# Side-chain changes in a minibinder against an RlpA family protein

The starting design was a 69-residue minibinder directed against a septal ring lytic transglycosylase of the RlpA family from Deinococcus rubellus.

Target sequence: MRLRGWLIAATLLASPTALAVRGQAVYYGGKYNPHTRMTAAHRTLPLGSWVRVSLSNGHSVDVLINDRGPFGNSRRIVDLSRTAAARLGILSKGVTEVDVRVLKYGRTGSVRR

Starting design: MSLKEEMIAFTELFDTLSDKERLILAREFIKEMNKRGYINIPVSSKDSDDELYSKFSKANDEVWAKVNQ

In silico complex, binder last:
């Protein structure tokens, strides 16, 4: 069987309810953006996307995807700017379990000008 | 399925995978999108993991740019 798993998985995940992806958040200094410090890196979402990053206690932040990564660690799904991590209340923890839900898909063109 | 729908499904799947599965799927993604003509990013069996991820990130961005045109 040819490995085209992303097509098969899309069929299985074709639910009318959007699913949050659960994984780990980390943080770094963040990539500069002229309009907001609430930013994050993500592996695949189009640059300019907005996501909600939520803790199990109900706290959440909305962040702009403006950078790529994290790579090479299977549990890490988002790398928050320091500002976003502070707002979420996770600076003391380093690595935190979160749910990530896409609010809006961005256009890569906003970054490719 | 439209290219946008494929990219959304791929994005959701990719976050759920192990590191080994991600490397496999990243390579398959690049090969498929080269074949379709959306990108021209050669991959090699000798690429390190870091080289493959760098190529994948570039390929992913280029394909999303096609979706948004």
């Amino acid at each position: 069987m040819r490995l085209r798993g992303w097509l098969i998985a899309a069929t299985l995940l074709a639910s009318p309810t959007a699913l949050a992806v659960r994984g780990q958040a980390v943080y770094y200094g963040g990539k500069y953006n002229p309009h907001t410090r609430m930013t994050a890196a993500h592996r695949t979402l189009p640059l300019g996307s907005w996501v909600r990053v939520s803790l199990s206690n109900g706290h959440s932040v909305d962040v702009l995807i403006n950078d790529r990564g994290p790579f090479g660690n299977s549990r890490r799904i988002v790398d928050l700017s320091r500002t976003a991590a502070a707002r979420l209340g996770i600076l003391s923890k380093g690595v935190t379990e979160v749910d990530v839900r896409v609010l809006k898909y961005g256009r890569t063109g906003s970054v490719r000008r | 399925m439209s290219l946008k729908e494929e990219m959304i499904a791929f994005t959701e799947l990719f976050d759920t995978l192990s590191d080994k599965e991600r490397l496999i799927l990243a390579r398959e993604f690049i090969k498929e999108m080269n074949k379709r003509g959306y990108i021209n990013i050669p991959v090699s069996s000798k690429d390190s993991d870091d080289e493959l991820y760098s190529k994948f990130s570039k390929a992913n961005d280029e394909v999303w740019a096609k979706v948004n045109q």

Helices 1 and 3 of the binder met the target loop running from H42 to P46. Helix 2 reached the target's G72 to S74, and helices 1 and 2 both touched W6 in its N-terminal helix. All structures were computed, and every statement about binding is a prediction drawn from a modeled interface, not a measurement.

## F56->T

The first trial, F56->T, was predicted to bind far more weakly than the starting design. In helix 3, F56 had rested against target T44, and with threonine the model could not place the binder reliably. A small polar side chain probably could not replace the ring's broad nonpolar surface.

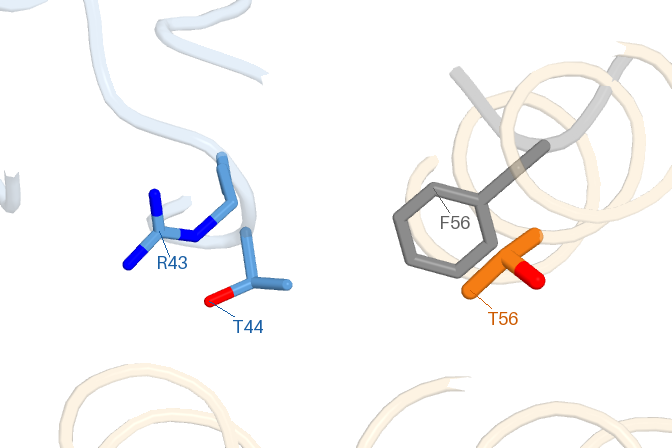
F56->T near target R43 and T44, with the old side chain gray, the new one orange and target residues blue. In every panel, a dashed line is a polar contact in that particular model; the description keeps to bonds found in a majority of the models.

## N60->H

Predicted affinity fell sharply with N60->H. This helix 3 asparagine had lain against target T44 and hydrogen-bonded to its backbone, whereas the variant had no dependable binding mode. Histidine can also form hydrogen bonds, but its ring may have been too bulky here.

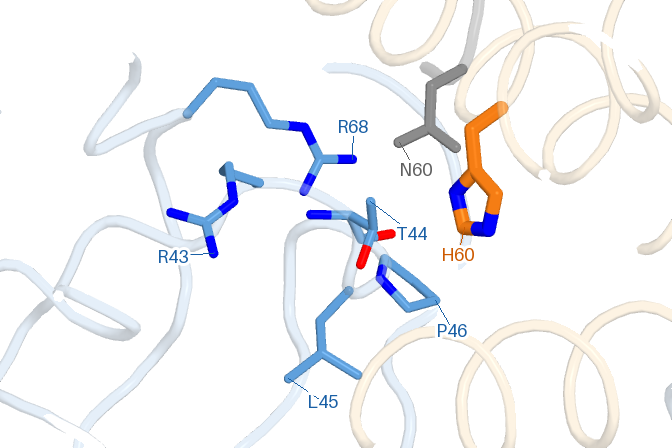
N60->H beside target R43 to P46 and R68.

## E12->Q

E12->Q improved predicted binding and gave the new working design. In helix 1, E12 had only grazed target V21, while glutamine hydrogen-bonded to the backbone of target T17 and touched L19. Unlike a carboxylate, an amide can donate a hydrogen bond, which may have outweighed the contacts lost with target L7 and W6.

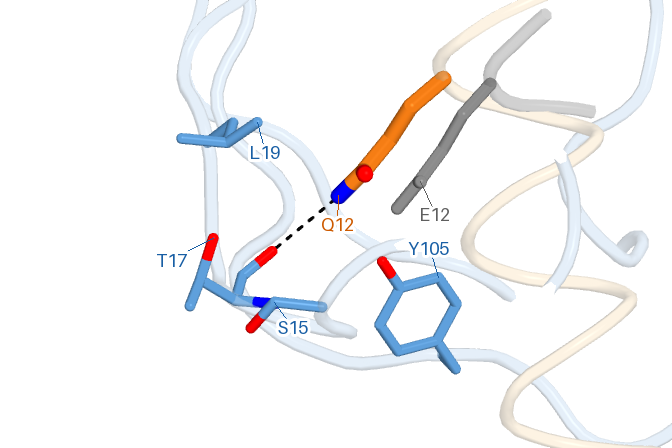
E12->Q with target S15, T17, L19 and Y105.

## N60->Y

N60->Y was expected to reduce affinity greatly. Tyrosine scarcely reached target T44, and both position 60 and binder W64 lost their hydrogen bonds to its backbone. Together with the histidine result, this suggested that the site suited a compact amide better than a ring.

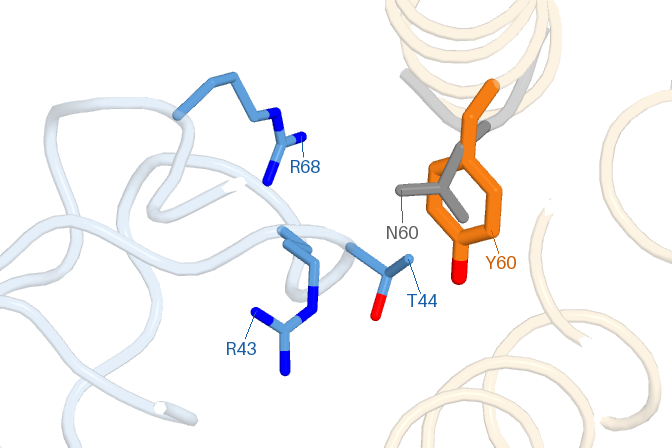
N60->Y beside target R43, T44 and R68.

## Y53->F

With Y53->F, the binder was predicted to bind more weakly. Either ring at this helix 3 position lay against target F71, so the contacts did not explain the difference, although the change itself implicated the hydroxyl.

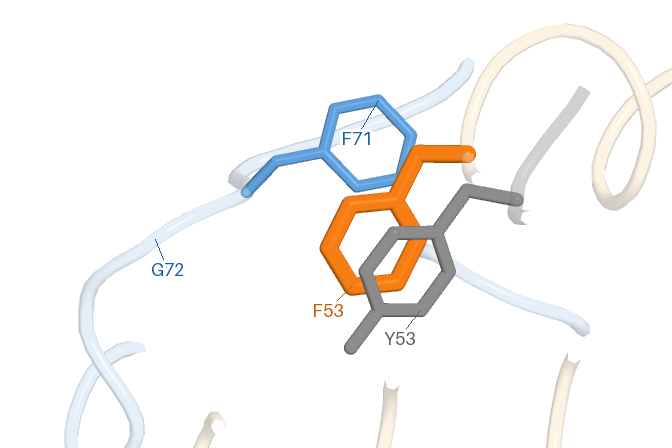
Y53->F next to target F71 and G72.

## I8->M/D61->W

By the model, I8->M/D61->W was much less likely to bind. I8 in helix 1 had touched target Y105, and D61 in helix 3 had formed a salt bridge with target R68. No reliable complex emerged. Replacing the acid with a bulky indole was a plausible cause, but neither change was tested alone.

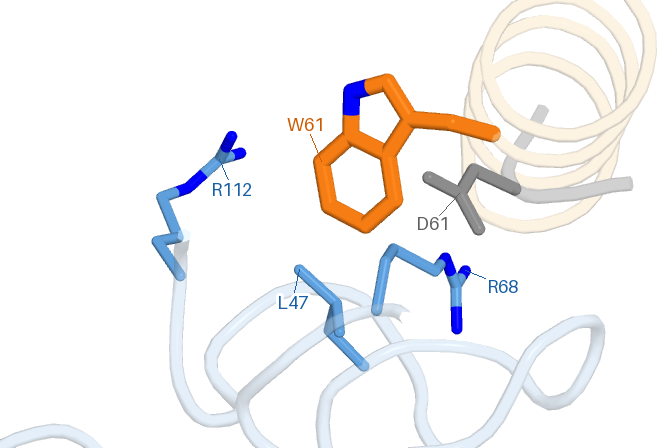
D61->W with target L47, R68 and R112.

## D15->F

D15->F caused a large fall in predicted affinity. From helix 1, D15 had hydrogen-bonded to target H42, formed a salt bridge with R43 and touched I77. Phenylalanine could supply neither polar interaction, which probably explained why the binder's placement became uncertain.

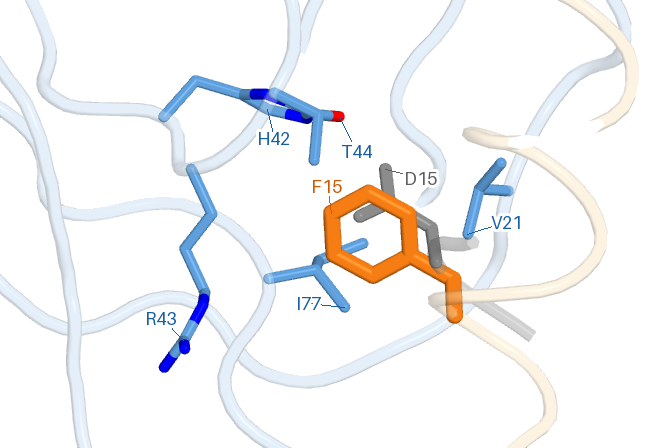
D15->F among target V21, H42, R43, T44 and I77.

## F10->L

Predicted binding was reduced by F10->L. In the working design, this helix 1 phenylalanine only brushed target T44. Leucine met target W6, but binder D19 and R22 lost close contacts with target N73 and R43, respectively. The ring may therefore have helped position its neighbors.

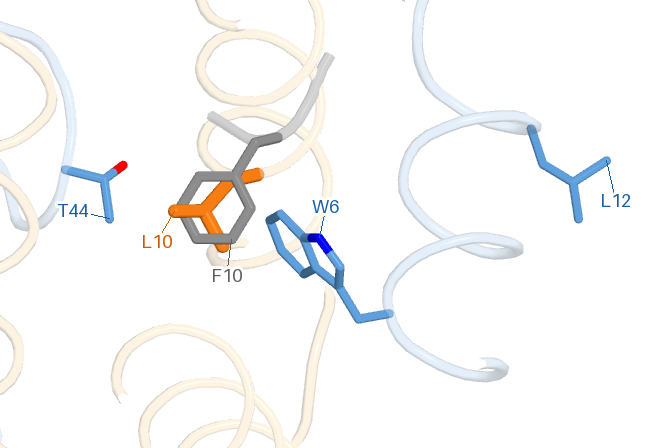
F10->L near target W6, L12 and T44.

## S57->A/D61->S

S57->A/D61->S was predicted to bind far more weakly. S57 in helix 3 had only skimmed target R68 and F71, whereas D61 had paired with the charge of R68. Again the model found no convincing arrangement. Both replacements of D61 had removed that salt bridge, suggesting that it mattered, though each came with another change.

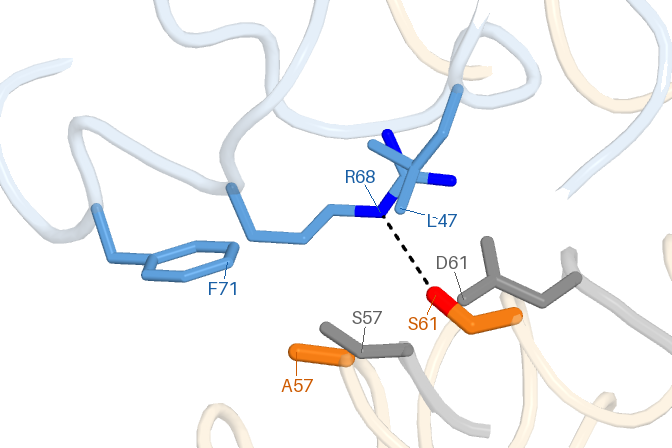
S57->A/D61->S facing target L47, R68 and F71.

## A9->E/E28->N

Predicted affinity fell with A9->E/E28->N. In helix 1, A9 had been marginally in touch with target T11 and A14, and glutamate settled against target A10. In helix 2, E28 had grazed target L3 and R4, while asparagine kept no stable contact. Losing an acid near the target's basic N-terminus may have been costly, but the two effects could not be separated.

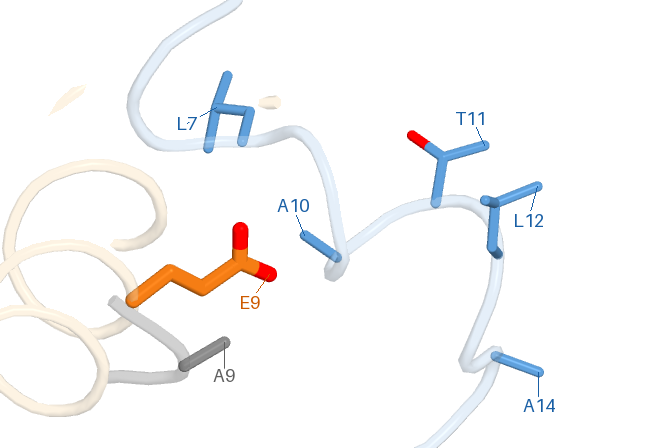
A9->E with target L7, A10, T11, L12 and A14.

## F10->S

F10->S made the binder much less likely to bind, by the model. Like leucine, serine touched target W6, and binder R22 again lost close contact with target R43. The predicted order of phenylalanine, leucine and then serine suggested a need for hydrophobic bulk.

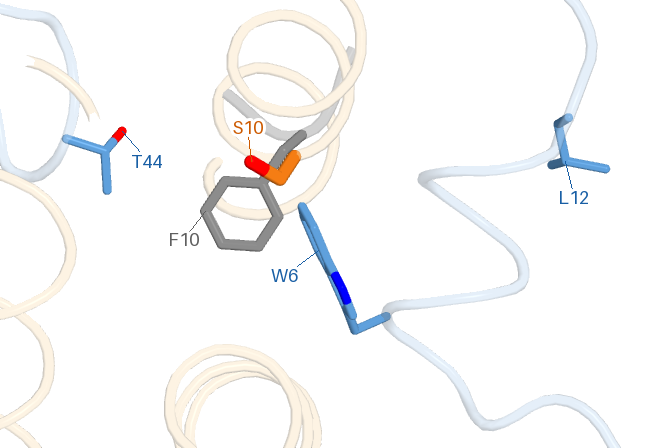
F10->S near target W6, L12 and T44.

## Y53->H

Y53->H was expected to reduce affinity. Histidine still lay against target F71, while binder L25 lost target L3. Since phenylalanine had also fallen short, a ring alone seemed insufficient, though the contacts did not show why tyrosine was preferred.

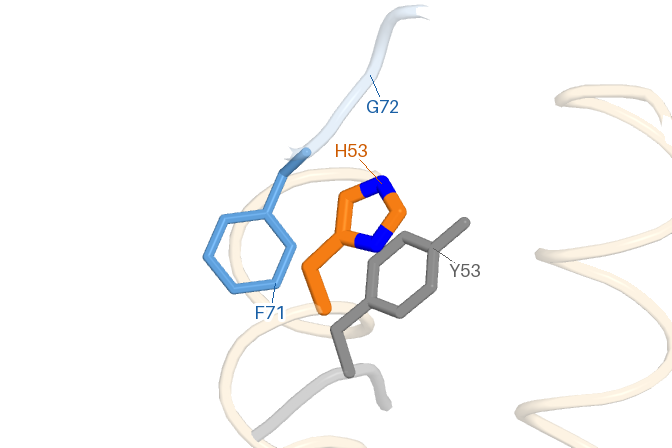
Y53->H next to target F71 and G72.

## D19->Y

The D19->Y variant was predicted to bind more weakly. In helix 2, D19 had hydrogen-bonded to the backbones of target N73 and S74. Tyrosine stayed against target G72 and N73 but lost these bonds, suggesting that the loop favored a short acceptor over aromatic surface.

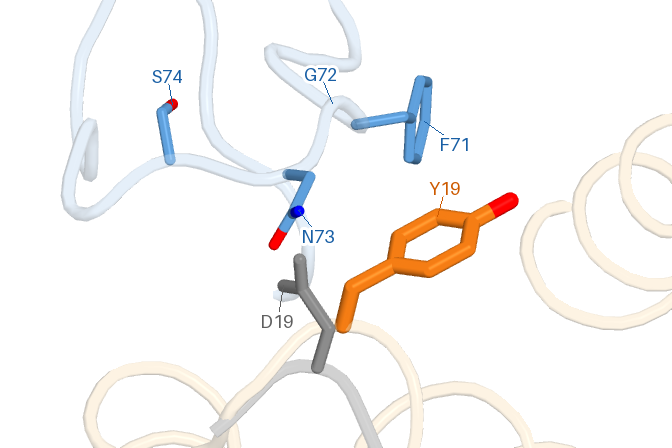
D19->Y along target F71 to S74.

## T11->S

Predicted affinity rose with T11->S, which was carried forward. In helix 1, threonine had leaned on target T44 and L45, whereas serine hydrogen-bonded to T44. Removing the methyl group may have freed the hydroxyl to adopt a better orientation.

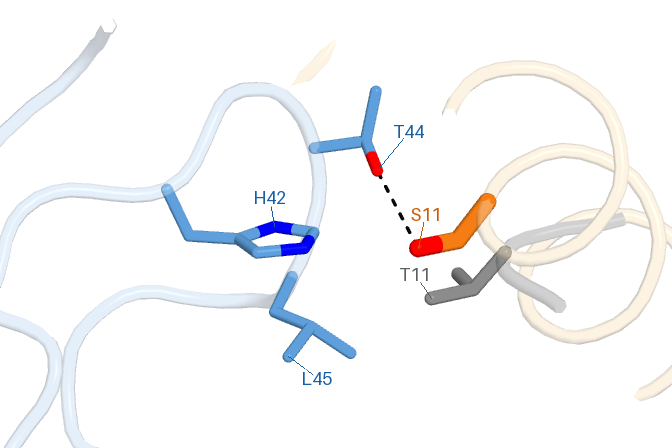
T11->S beside target H42, T44 and L45.

## A26->M

A26->M reduced predicted binding. Neither residue at this helix 2 position made lasting contact with the target, yet binder D19 lost hydrogen bonds to target N73 and S74. The larger side chain may have acted indirectly, by shifting the helix.

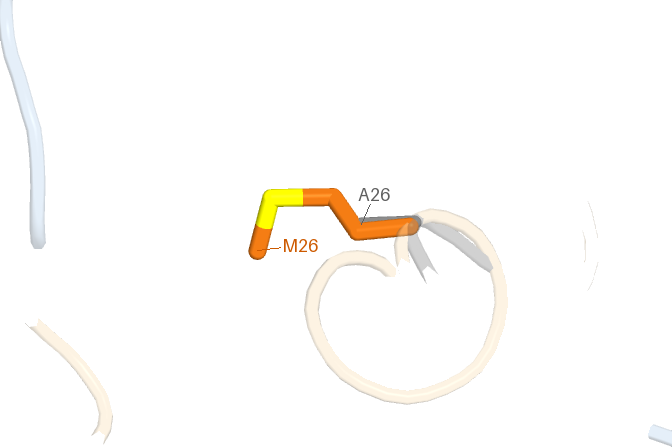
A26->M, with no target residue close enough to be drawn.

## A9->E/R22->Q

A9->E/R22->Q was predicted to bind more tightly and became the working design. Binder position 9 touched target A10 before and after. In helix 2, R22 had placed its positive charge close to target R43, and neutral glutamine removed that pairing while still touching target S74.

Binder L17 gained a backbone hydrogen bond to S74, although position 22 lost its bond to that residue and D19 lost contacts with target G72 and N73. Relief of repulsion was a plausible explanation, especially as A9->E had earlier accompanied a decline, but neither change was isolated.

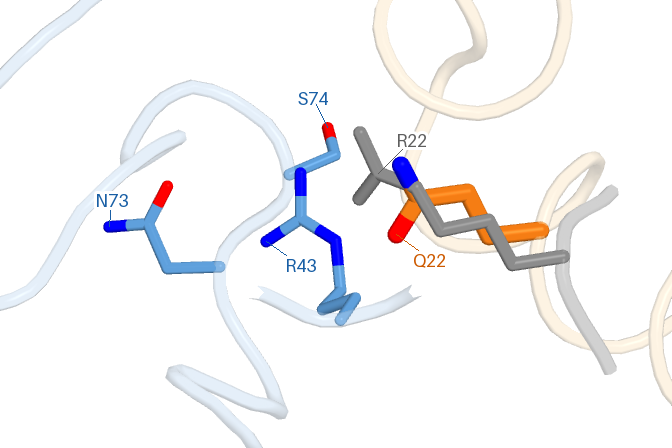
R22->Q with target R43, N73 and S74.

## I24->E/E28->K

Predicted binding was essentially unchanged by I24->E/E28->K, and the pair was not kept. Both positions lay in helix 2, where residue 24 had no steady partner in either form. E28 had rested against target R2, which lysine scarcely reached, as might be expected of like charges. Any cost was apparently small or offset.

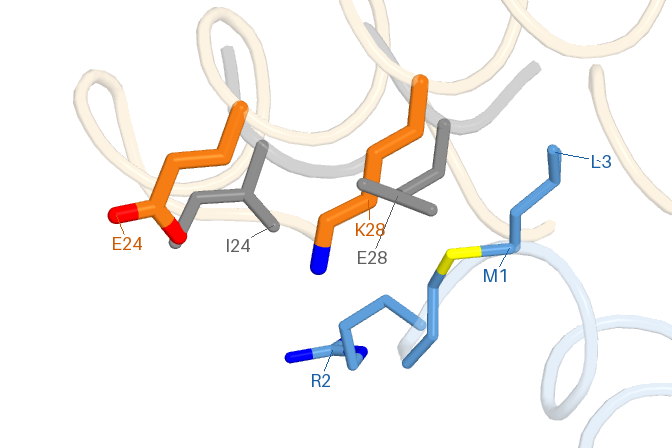
I24->E/E28->K near target M1, R2 and L3.

## S57->V

S57->V left predicted affinity about the same and was not adopted. Serine now touched target R68, and valine reached F71 as well. The site seemed to tolerate a small hydrophobic side chain without benefiting from it.

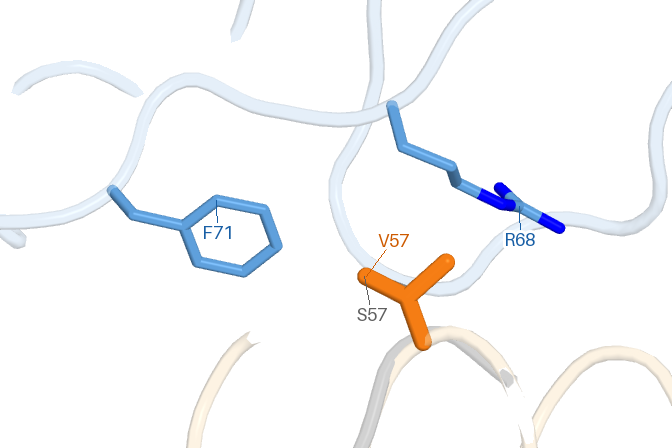
S57->V facing target R68 and F71.

## The final design

The best design combined E12->Q, T11->S and A9->E/R22->Q. It was predicted to bind far more tightly than the starting design, with a confidently modeled interface.

Final design: MSLKEEMIEFSQLFDTLSDKEQLILAREFIKEMNKRGYINIPVSSKDSDDELYSKFSKANDEVWAKVNQ

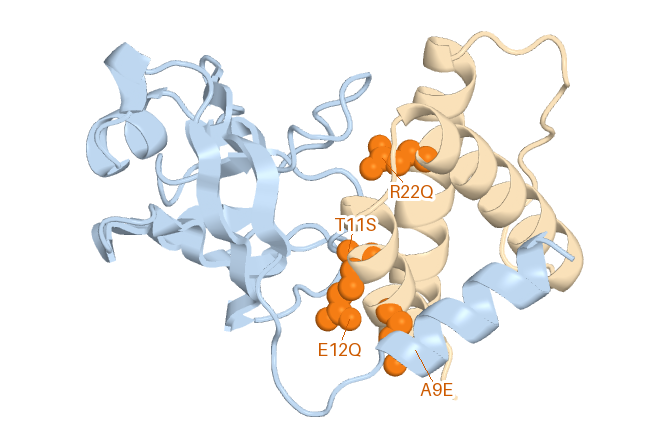
The final complex, with the target pale blue, the binder pale orange and the changed side chains as orange spheres.

## What the target asks of a binder

The predictions placed the target's H42 to P46 loop at the center of the interface. Opposite it they favored an acid at binder position 15 for H42 and R43, and a small hydroxyl at 11, an aromatic ring at 56 and a compact amide at 60, all for T44. Binder F14 and W64 also met this loop but were never varied.

Around that center, the model preferred phenylalanine at binder position 10 near target W6, aspartate at 19 for S74 and tyrosine at 53 for F71. Glutamine was favored at 12, although its contacts with target T17 and L19 did not persist in the final complex. Paired changes gave less certain support to an acid at 61 for target R68 and a neutral residue at 22 near R43.

The predictions argued against rings in place of the polar residues at binder positions 15, 19 and 60, smaller side chains at 10 and 56, and methionine at 26. On the whole, they favored keeping the large aromatic residues and matching the target's loops with compact polar groups.